# Mutational analysis of a minibinder against an N-acetyltransferase domain-containing protein

Target sequence: MSKLEIDWSQALPIHMESLAELRAVVLRDDLTRLGRFDEYKVRQRFRDAFEPNDTWLIEVEGKIAGCVALKPDTNDYTLEHFYIDPVYQGQGIGSQTLEQLLAQSHLQNKVVHLNVLQGSPARRLYERFGFTLDREDEVDIFMSRTI

Starting binder sequence: SKEELIAEYKDLVKSQILMFAFWLEQTVKAFVKKGKSEEELKEAYEALAAVYKERIDAITKEYKEKLK

Co-folded model of the target and the binder:
Amino acid sequence: MSKLEIDWSQALPIHMESLAELRAVVLRDDLTRLGRFDEYKVRQRFRDAFEPNDTWLIEVEGKIAGCVALKPDTNDYTLEHFYIDPVYQGQGIGSQTLEQLLAQSHLQNKVVHLNVLQGSPARRLYERFGFTLDREDEVDIFMSRTI
Amino acid sequence: SKEELIAEYKDLVKSQILMFAFWLEQTVKAFVKKGKSEEELKEAYEALAAVYKERIDAITKEYKEKLK
């Protein structure tokens, strides 16, 4: 199978509700396993944190396949809201997204932080990209990498 | 020190310019691929440029205060 070509577009305020729904879909199984899934809170936490200017849509063949945000903080960056629609999972889009994001020249010699839910398969993806464990609690695993 | 603050300021501004350049490149590529009009591309460019101008202006204001 040929690689899928991904394209990017900037998220706009009008995308808030569809991306909040995407978060709920993507995190449902993990949050349910952790006893933390709440229909309202999973969506509202996205709404509260959504910054369109830091958020980019991942598009495949003209359709929105997911999103990702890379938020600058003083001396570091936080990667968050990295969601791939289940229809598009298993096709290497997550890897291609990380490859392109982490290759950006302004990130070189900077630290990128993220967190992932306990038991999430995304942990293996981040480990393959050189992220290492910083700390964890019963719900979250916090990881980072110096680029 | 003032020298350290100036270096920090320059690094932050450079980072914003590089982010703008990267995302502008992605935007142009996608718009060309979709056959978007020249006017649509101009509007997207202006919106993206405005975001990074605002961010750089905020950094500049912060560091002017720190350097007083």
């Amino acid at each position: 199978m040929s690689k899928l070509e991904i394209d990017w577009s900037q998220a706009l305020p009008i995308h808030m509700e569809s991306l909040a729904e995407l978060r709920a879909v993507v995190l449902r199984d993990d949050l349910t396993r952790l006893g933390r899934f709440d229909e309202y809170k999973v969506r509202q936490r996205f709404r509260d944190a959504f910054e369109p200017n830091d958020t980019w849509l991942i598009e495949v063949e003209g359709k929105i396949a997911g999103c990702v945000a890379l938020k600058p903080d003083t001396n570091d960056y936080t990667l968050e809201h990295f969601y791939i629609d289940p229809v598009y999972q298993g096709q290497g889009i997550g890897s291609q997204t990380l490859e392109q994001l982490l290759a950006q020249s302004h990130l070189q010699n900077k630290v990128v932080h993220l967190n992932v839910l306990q038991g999430s398969p995304a942990r293996r993806l981040y480990e393959r990209f050189g992220f290492t464990l910083d700390r964890e609690d019963e719900v979250d695993i916090f990881m980072s990498r110096t680029i | 020190s003032k020298e350290e603050l100036i270096a920090e300021y320059k690094d932050l501004v450079k980072s914003q310019i590089l982010m703008f350049a990267f995302w502008l490149e992605q935007t142009v590529k996608a718009f060309v691929k979709k056959g978007k009009s020249e006017e649509e591309l101009k509007e997207a460019y202006e919106a993206l440029a405005a975001v990074y101008k605002e961010r750089i202006d905020a950094i500049t204001k912060e560091y002017k205060e720190k350097l007083k």

The target was an N-acetyltransferase domain-containing protein, and the binder a 68-residue minibinder with two helices. The site included target W8, W56 and Y77 on strands and L101 and H106 on a helix, together with the charged E5, D7, D54, E59 and K110. The binder's first helix made most of the contacts, while its second met the target around N53, D54 and W56.

All structures and outcomes below were computed rather than measured, and real binding may differ. Each step was made on the current lead, meaning the best design up to that point.

## Step 1: W23D

W23D replaced a tryptophan in the binder's first helix that packed against target W8, W56 and L101. Predicted binding was far weaker than for the current lead, and no reliable pose emerged. A short, charged aspartate probably could neither fill this hydrophobic space nor tolerate burial in it.

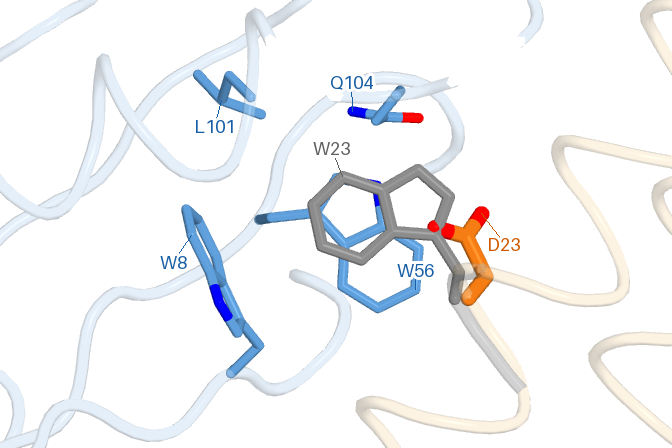
W23D laid onto the earlier design's pose near target W8, W56, L101 and Q104, with the old side chain in gray, the new one in orange and target residues in blue. Dashes in these pictures mark polar contacts in a single prediction; the text goes by what most predictions agree on, which may be fewer bonds.

## Step 2: Q26M/K34H/G35N/T60V

In the first helix, binder Q26 lay against target W8, and binder K34 formed a salt bridge with target E59. Binder G35, in the loop, and T60, in the second helix, had no lasting target contacts. Relative to the current lead, Q26M/K34H/G35N/T60V weakened the predicted association and left the binder's placement uncertain. Loss of the salt bridge was a plausible cause, although this step could not separate the mutations.

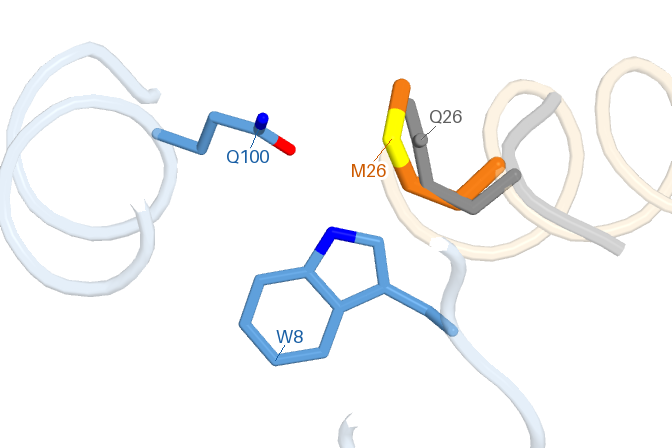
Q26M shown with target W8 and Q100.

## Step 3: A30T

A30T altered a first-helix alanine that only grazed target W8. Predicted binding improved, and the variant became the current lead. The threonine formed a hydrogen bond to the backbone of target W8. Its hydroxyl, which alanine lacks, probably helped fix the helix against this strand while adding little bulk.

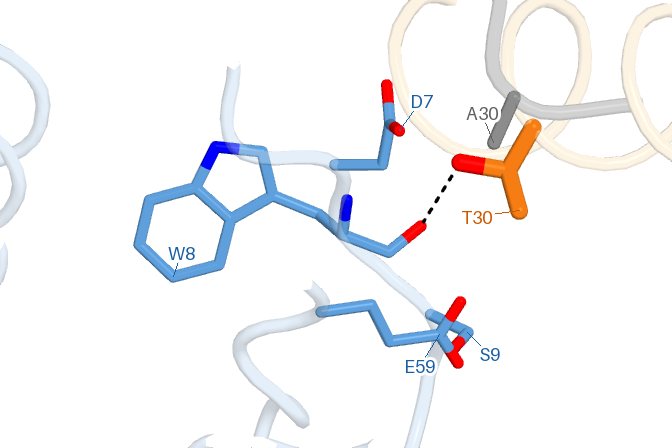
A30T shown with target D7, W8, S9 and E59.

## Step 4: D11E

D11E lengthened an acidic side chain in the first helix that formed a salt bridge with target K110. The variant and the current lead were about equivalent in predicted binding, and the mutation was not kept. Glutamate preserved the bridge and also packed against the lysine, while binder L12 settled against target T74. Either acid apparently served equally well.

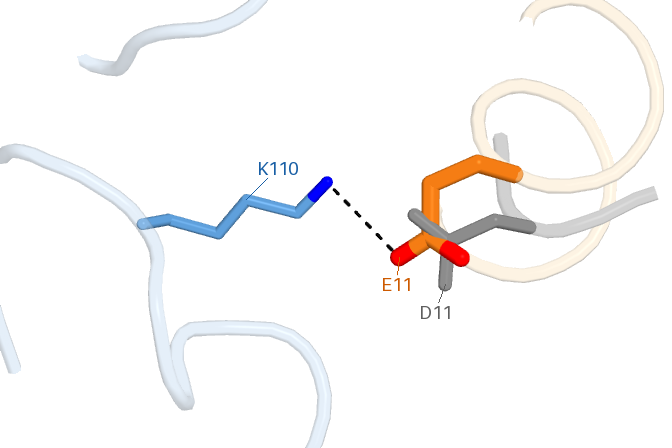
D11E shown with target K110.

## Step 5: L18Y

L18Y placed an aromatic ring where a first-helix leucine had packed against target H106. Relative to the current lead, it weakened the modelled association. The tyrosine still lay against that histidine, and binder L12 gained contact with target T74, so the contacts did not explain the decline.

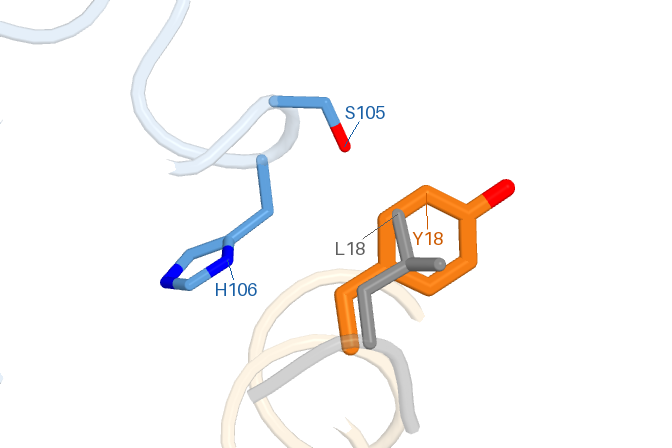
L18Y shown with target S105 and H106.

## Step 6: S15M/Q16D/L18T/L48M

In the first helix, binder S15 hydrogen-bonded to target Y77, binder Q16 brushed the same tyrosine, and binder L18 rested on target H106. Binder L48, in the second helix, packed against target W56. With S15M/Q16D/L18T/L48M, predicted binding deteriorated sharply, and no dependable complex was obtained. Separate patches of the interface had changed together, so no single mutation could be blamed.

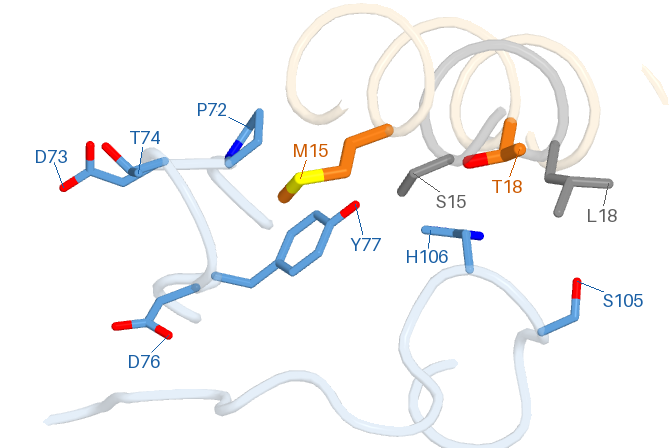
S15M and L18T shown with target P72, D73, T74, D76, Y77, S105 and H106.

## Step 7: K33E

K33E reversed the charge of a lysine near the end of the first helix that formed salt bridges with target E5 and D7 and also packed against the latter. The variant was predicted to bind far more weakly than the current lead and had no well-defined pose. The likely cause was loss of the bridges, perhaps compounded by repulsion between the acids.

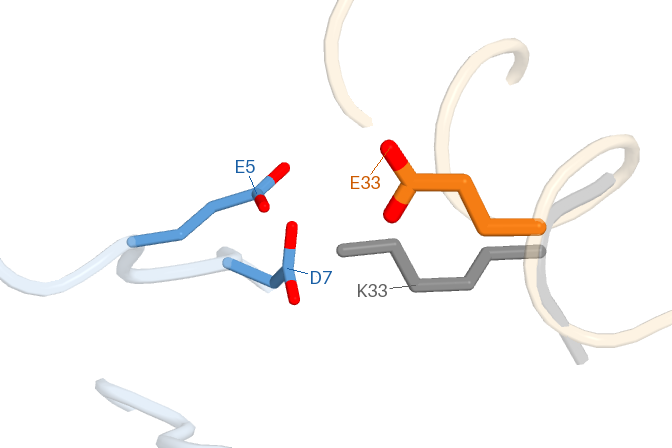
K33E laid onto the earlier design's pose beside target E5 and D7.

## Step 8: L48V

L48V shortened the second-helix leucine that packed against target W56. Relative to the current lead, it greatly weakened the predicted association, and the binder could not be placed reliably. Valine is also hydrophobic, but it may have been too short to reach the tryptophan, and its branching near the backbone suits a helix less well.

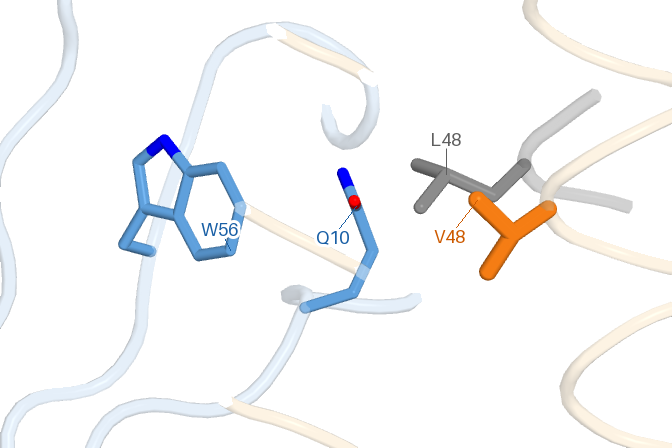
L48V shown with target Q10 and W56.

## Step 9: L48H

L48H exchanged the same leucine, resting on target W56, for a polar ring. Computed binding deteriorated severely, with no trustworthy pose. Together with the valine result, this suggested that the position needed both the shape and the nonpolar surface of leucine.

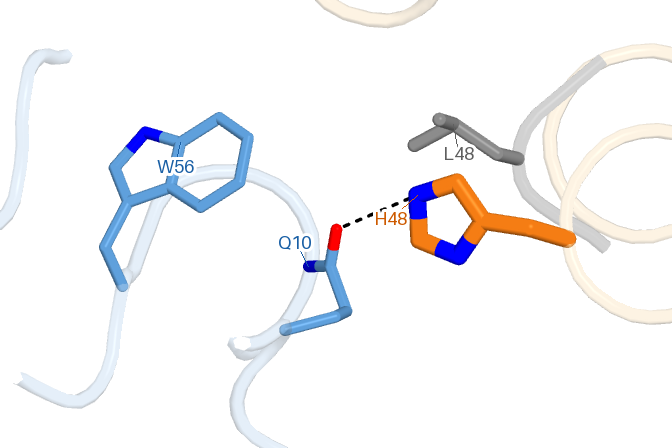
L48H shown with target Q10 and W56.

## Step 10: L12F

L12F enlarged a first-helix residue that made only slight contact with target T74 and N75. Predicted binding was roughly equivalent to that of the current lead, which was retained. The phenylalanine packed against target D73 and T74, but covering this polar loop with a nonpolar ring apparently offered little.

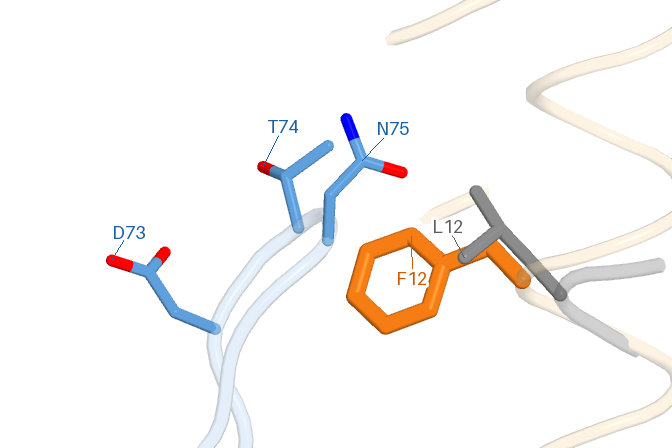
L12F shown with target D73, T74 and N75.

## Step 11: R55M

R55M removed the charge of a second-helix arginine that formed a salt bridge with target D54. Relative to the current lead, it markedly weakened the modelled association and left the pose unresolved. Methionine is similarly long and flexible but cannot pair with an aspartate, which pointed to the arginine's charged tip as the important feature.

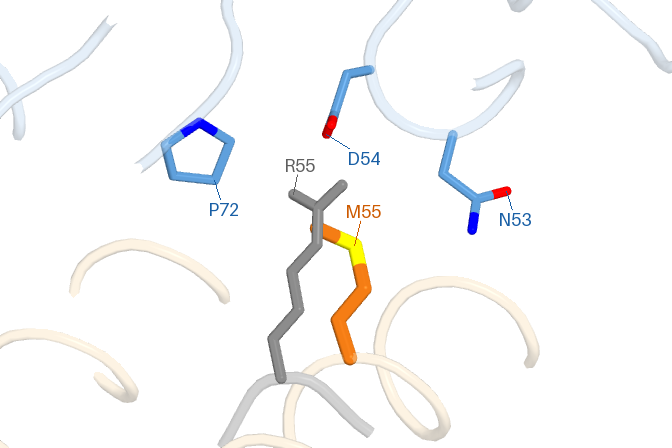
R55M shown with target N53, D54 and P72.

## Step 12: K34H

K34H, now made alone, replaced the binder lysine paired with target E59. Predicted binding deteriorated steeply, and no reliable placement was found. Histidine is shorter and mostly uncharged at neutral pH, so it probably could not maintain the salt bridge. This mutation could have accounted for the loss in step 2, although why that combination fared less badly was unclear.

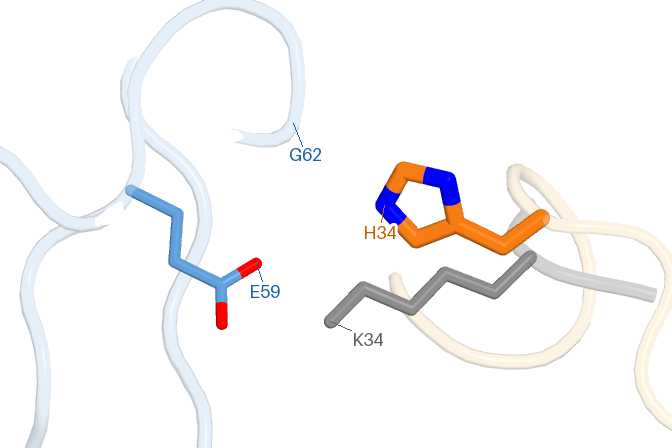
K34H shown with target E59 and G62.

## Step 13: K33I

K33I put a neutral, hydrophobic residue in place of the binder lysine bridging target E5 and D7. The variant was far weaker than the current lead in predicted binding, and its pose was uncertain. Because isoleucine brings no negative charge, repulsion was not needed to explain a loss here. Both substitutions at this position suggested that the lysine's salt bridges were themselves required.

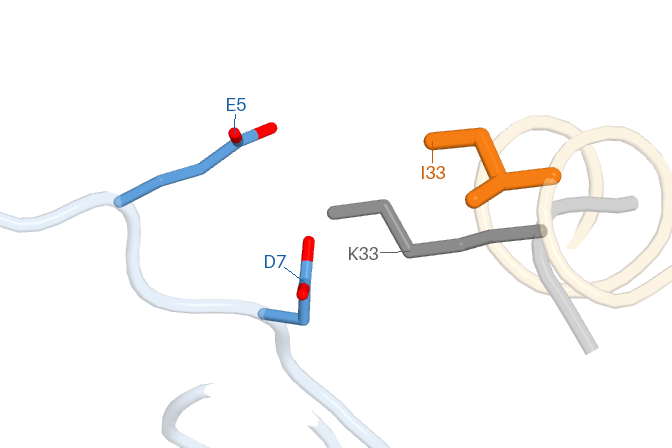
K33I laid onto the earlier design's pose beside target E5 and D7.

## Step 14: L12Y/T27M/K29H/T30V

All of these mutations lay in the first helix. Binder L12 grazed target T74 and N75, and binder T27 grazed target W56. Binder K29 formed a salt bridge with target E5, while binder T30 hydrogen-bonded to the backbone of target W8. Relative to the current lead, L12Y/T27M/K29H/T30V greatly weakened the predicted association and gave no dependable pose. Valine lacks threonine's hydroxyl and histidine is a poor partner for an acid, but crowding by the larger residues at 12 and 27 could also have contributed.

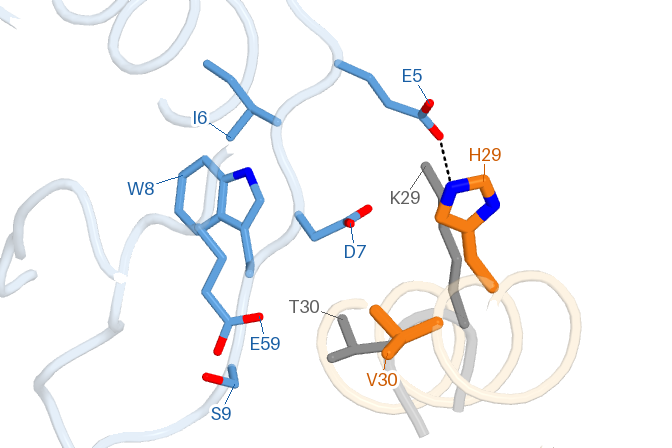
T30V and K29H shown with target E5, I6, D7, W8, S9 and E59.

## Step 15: F22Y

F22Y added a hydroxyl to the first-helix phenylalanine that packed against target Q104. Modelled binding deteriorated sharply, and the binder's position became uncertain. The hydroxyl may have been poorly accommodated at the tip of the ring, but the contacts offered no clear explanation for so large an effect.

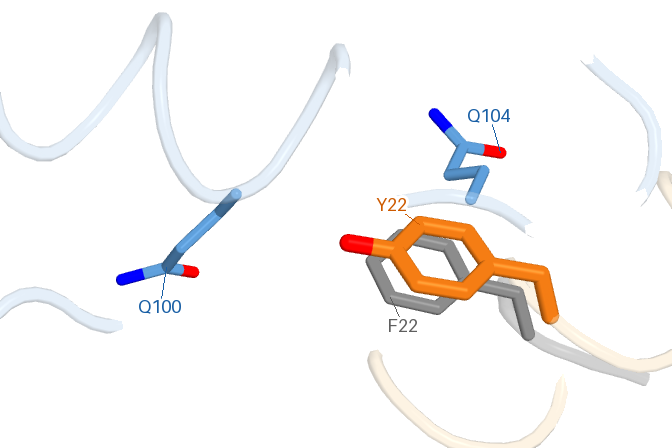
F22Y shown with target Q100 and Q104.

## Step 16: S15A

S15A removed the hydroxyl through which binder S15 hydrogen-bonded to target Y77. The variant was about equivalent to the current lead in predicted binding and was not carried forward. Alanine made only glancing contact with target Y77 and H106, suggesting that the serine's hydrogen bond had contributed little.

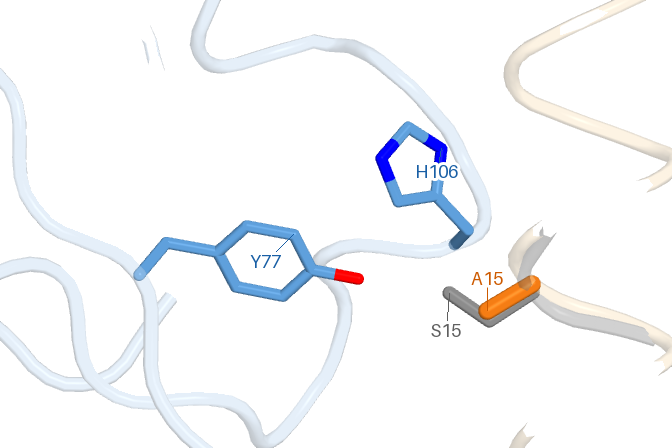
S15A shown with target Y77 and H106.

## Step 17: L48D

L48D introduced a negative charge where the binder's leucine met target W56. Relative to the current lead, it drastically weakened the computed association, and no credible pose remained. Aspartate is both short and polar, so it probably combined the shortcomings of valine and histidine at this position.

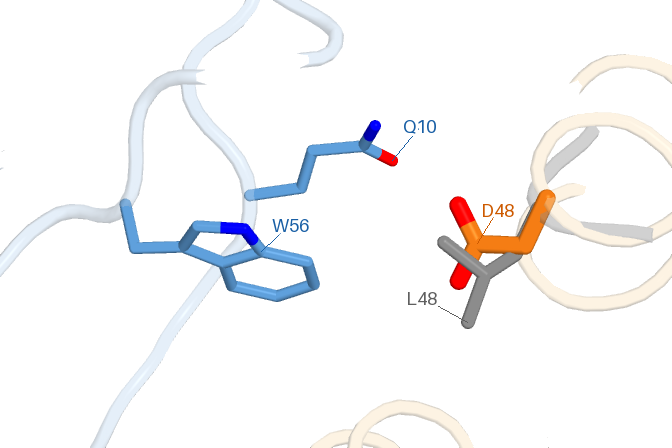
L48D laid onto the earlier design's pose beside target Q10 and W56.

## Step 18: S15D

S15D replaced the binder serine hydrogen-bonded to target Y77 with an acid. Predicted binding improved, and this variant became the current lead. The aspartate gave up that hydrogen bond, packed against target H106 and formed a salt bridge with target K110. Since alanine had made little difference, the gain probably came from these new interactions, particularly the charge pairing.

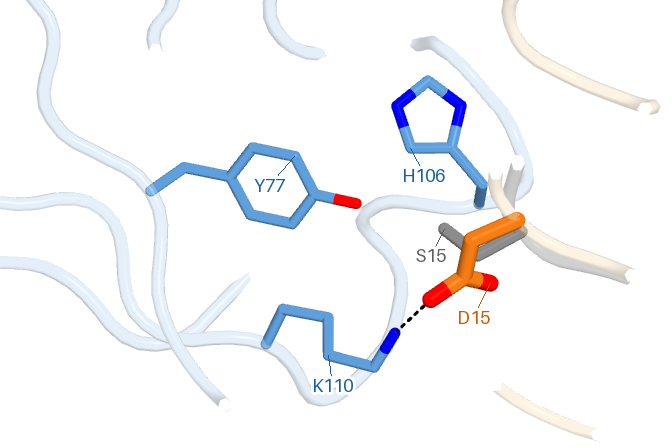
S15D shown with target Y77, H106 and K110.

## Step 19: M19E/F22W/Q26M/V32K

Along the first helix, binder M19 packed against target H106, binder F22 against target Q104, and binder Q26 against target W8. Binder V32 had no lasting target contact. M19E/F22W/Q26M/V32K gave stronger predicted binding than the current lead and replaced it.

Binder E19 kept the packing on target H106 and hydrogen-bonded to both that residue and target Y77. Binder W22 spanned target Q100 and Q104, binder M26 stayed against target W8, and binder K32 remained out of steady contact. Elsewhere, binder R55 gained packing on target P72, while binder D11 lost its salt bridge with target K110.

The added hydrogen bonds and broader aromatic contact were plausible sources of the gain, but no mutation was isolated. The presence of tryptophan in an improved design did suggest that bulk alone had not caused the loss with F22Y.

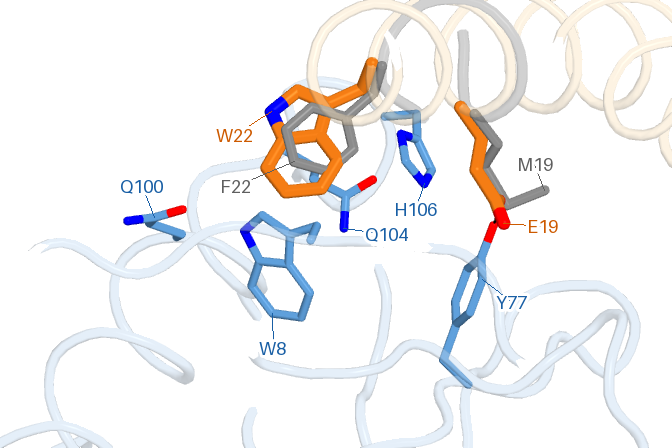
M19E and F22W shown with target W8, Y77, Q100, Q104 and H106.

## The resulting design

The best design overall came from step 19 and carried S15D/M19E/F22W/Q26M/A30T/V32K. Its interface was modelled with confidence, and its predicted binding was far stronger than that of the starting design.

Final binder sequence: SKEELIAEYKDLVKDQILEFAWWLEMTVKTFKKKGKSEEELKEAYEALAAVYKERIDAITKEYKEKLK

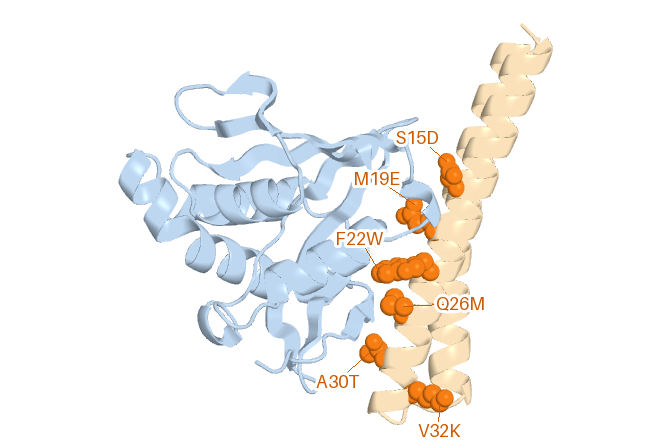
The whole final complex, with the target in pale blue, the binder in pale orange and the side chains that differ from the start as orange spheres.

## What the predictions favored at this site

The predictions favored a hydrophobic center, with binder W23 against target W8, W56 and L101, and binder L48 against target W56. Aspartate was poorly tolerated at either position, as were valine and histidine at 48. Nearby, leucine was preferred to tyrosine at binder position 18. Position 22 accommodated phenylalanine or, alongside other mutations, tryptophan, but tyrosine was strongly disfavored.

Around this center, the target's acids called for long, positively charged partners: binder K33 for target E5 and D7, binder K34 for target E59, and binder R55 for target D54. Every tested replacement of these residues alone caused a large predicted loss, so the predictions argued against removing or reversing their charges.

Polar side chains were favored where they met a specific partner, as binder T30 did at the backbone of target W8 and binder D15 did at target K110. Glutamate at binder position 19 suited target Y77 and H106, although its support came only from a combined change. A longer acid at binder position 11 or a larger hydrophobic residue at 12 added contacts without a clear predicted benefit.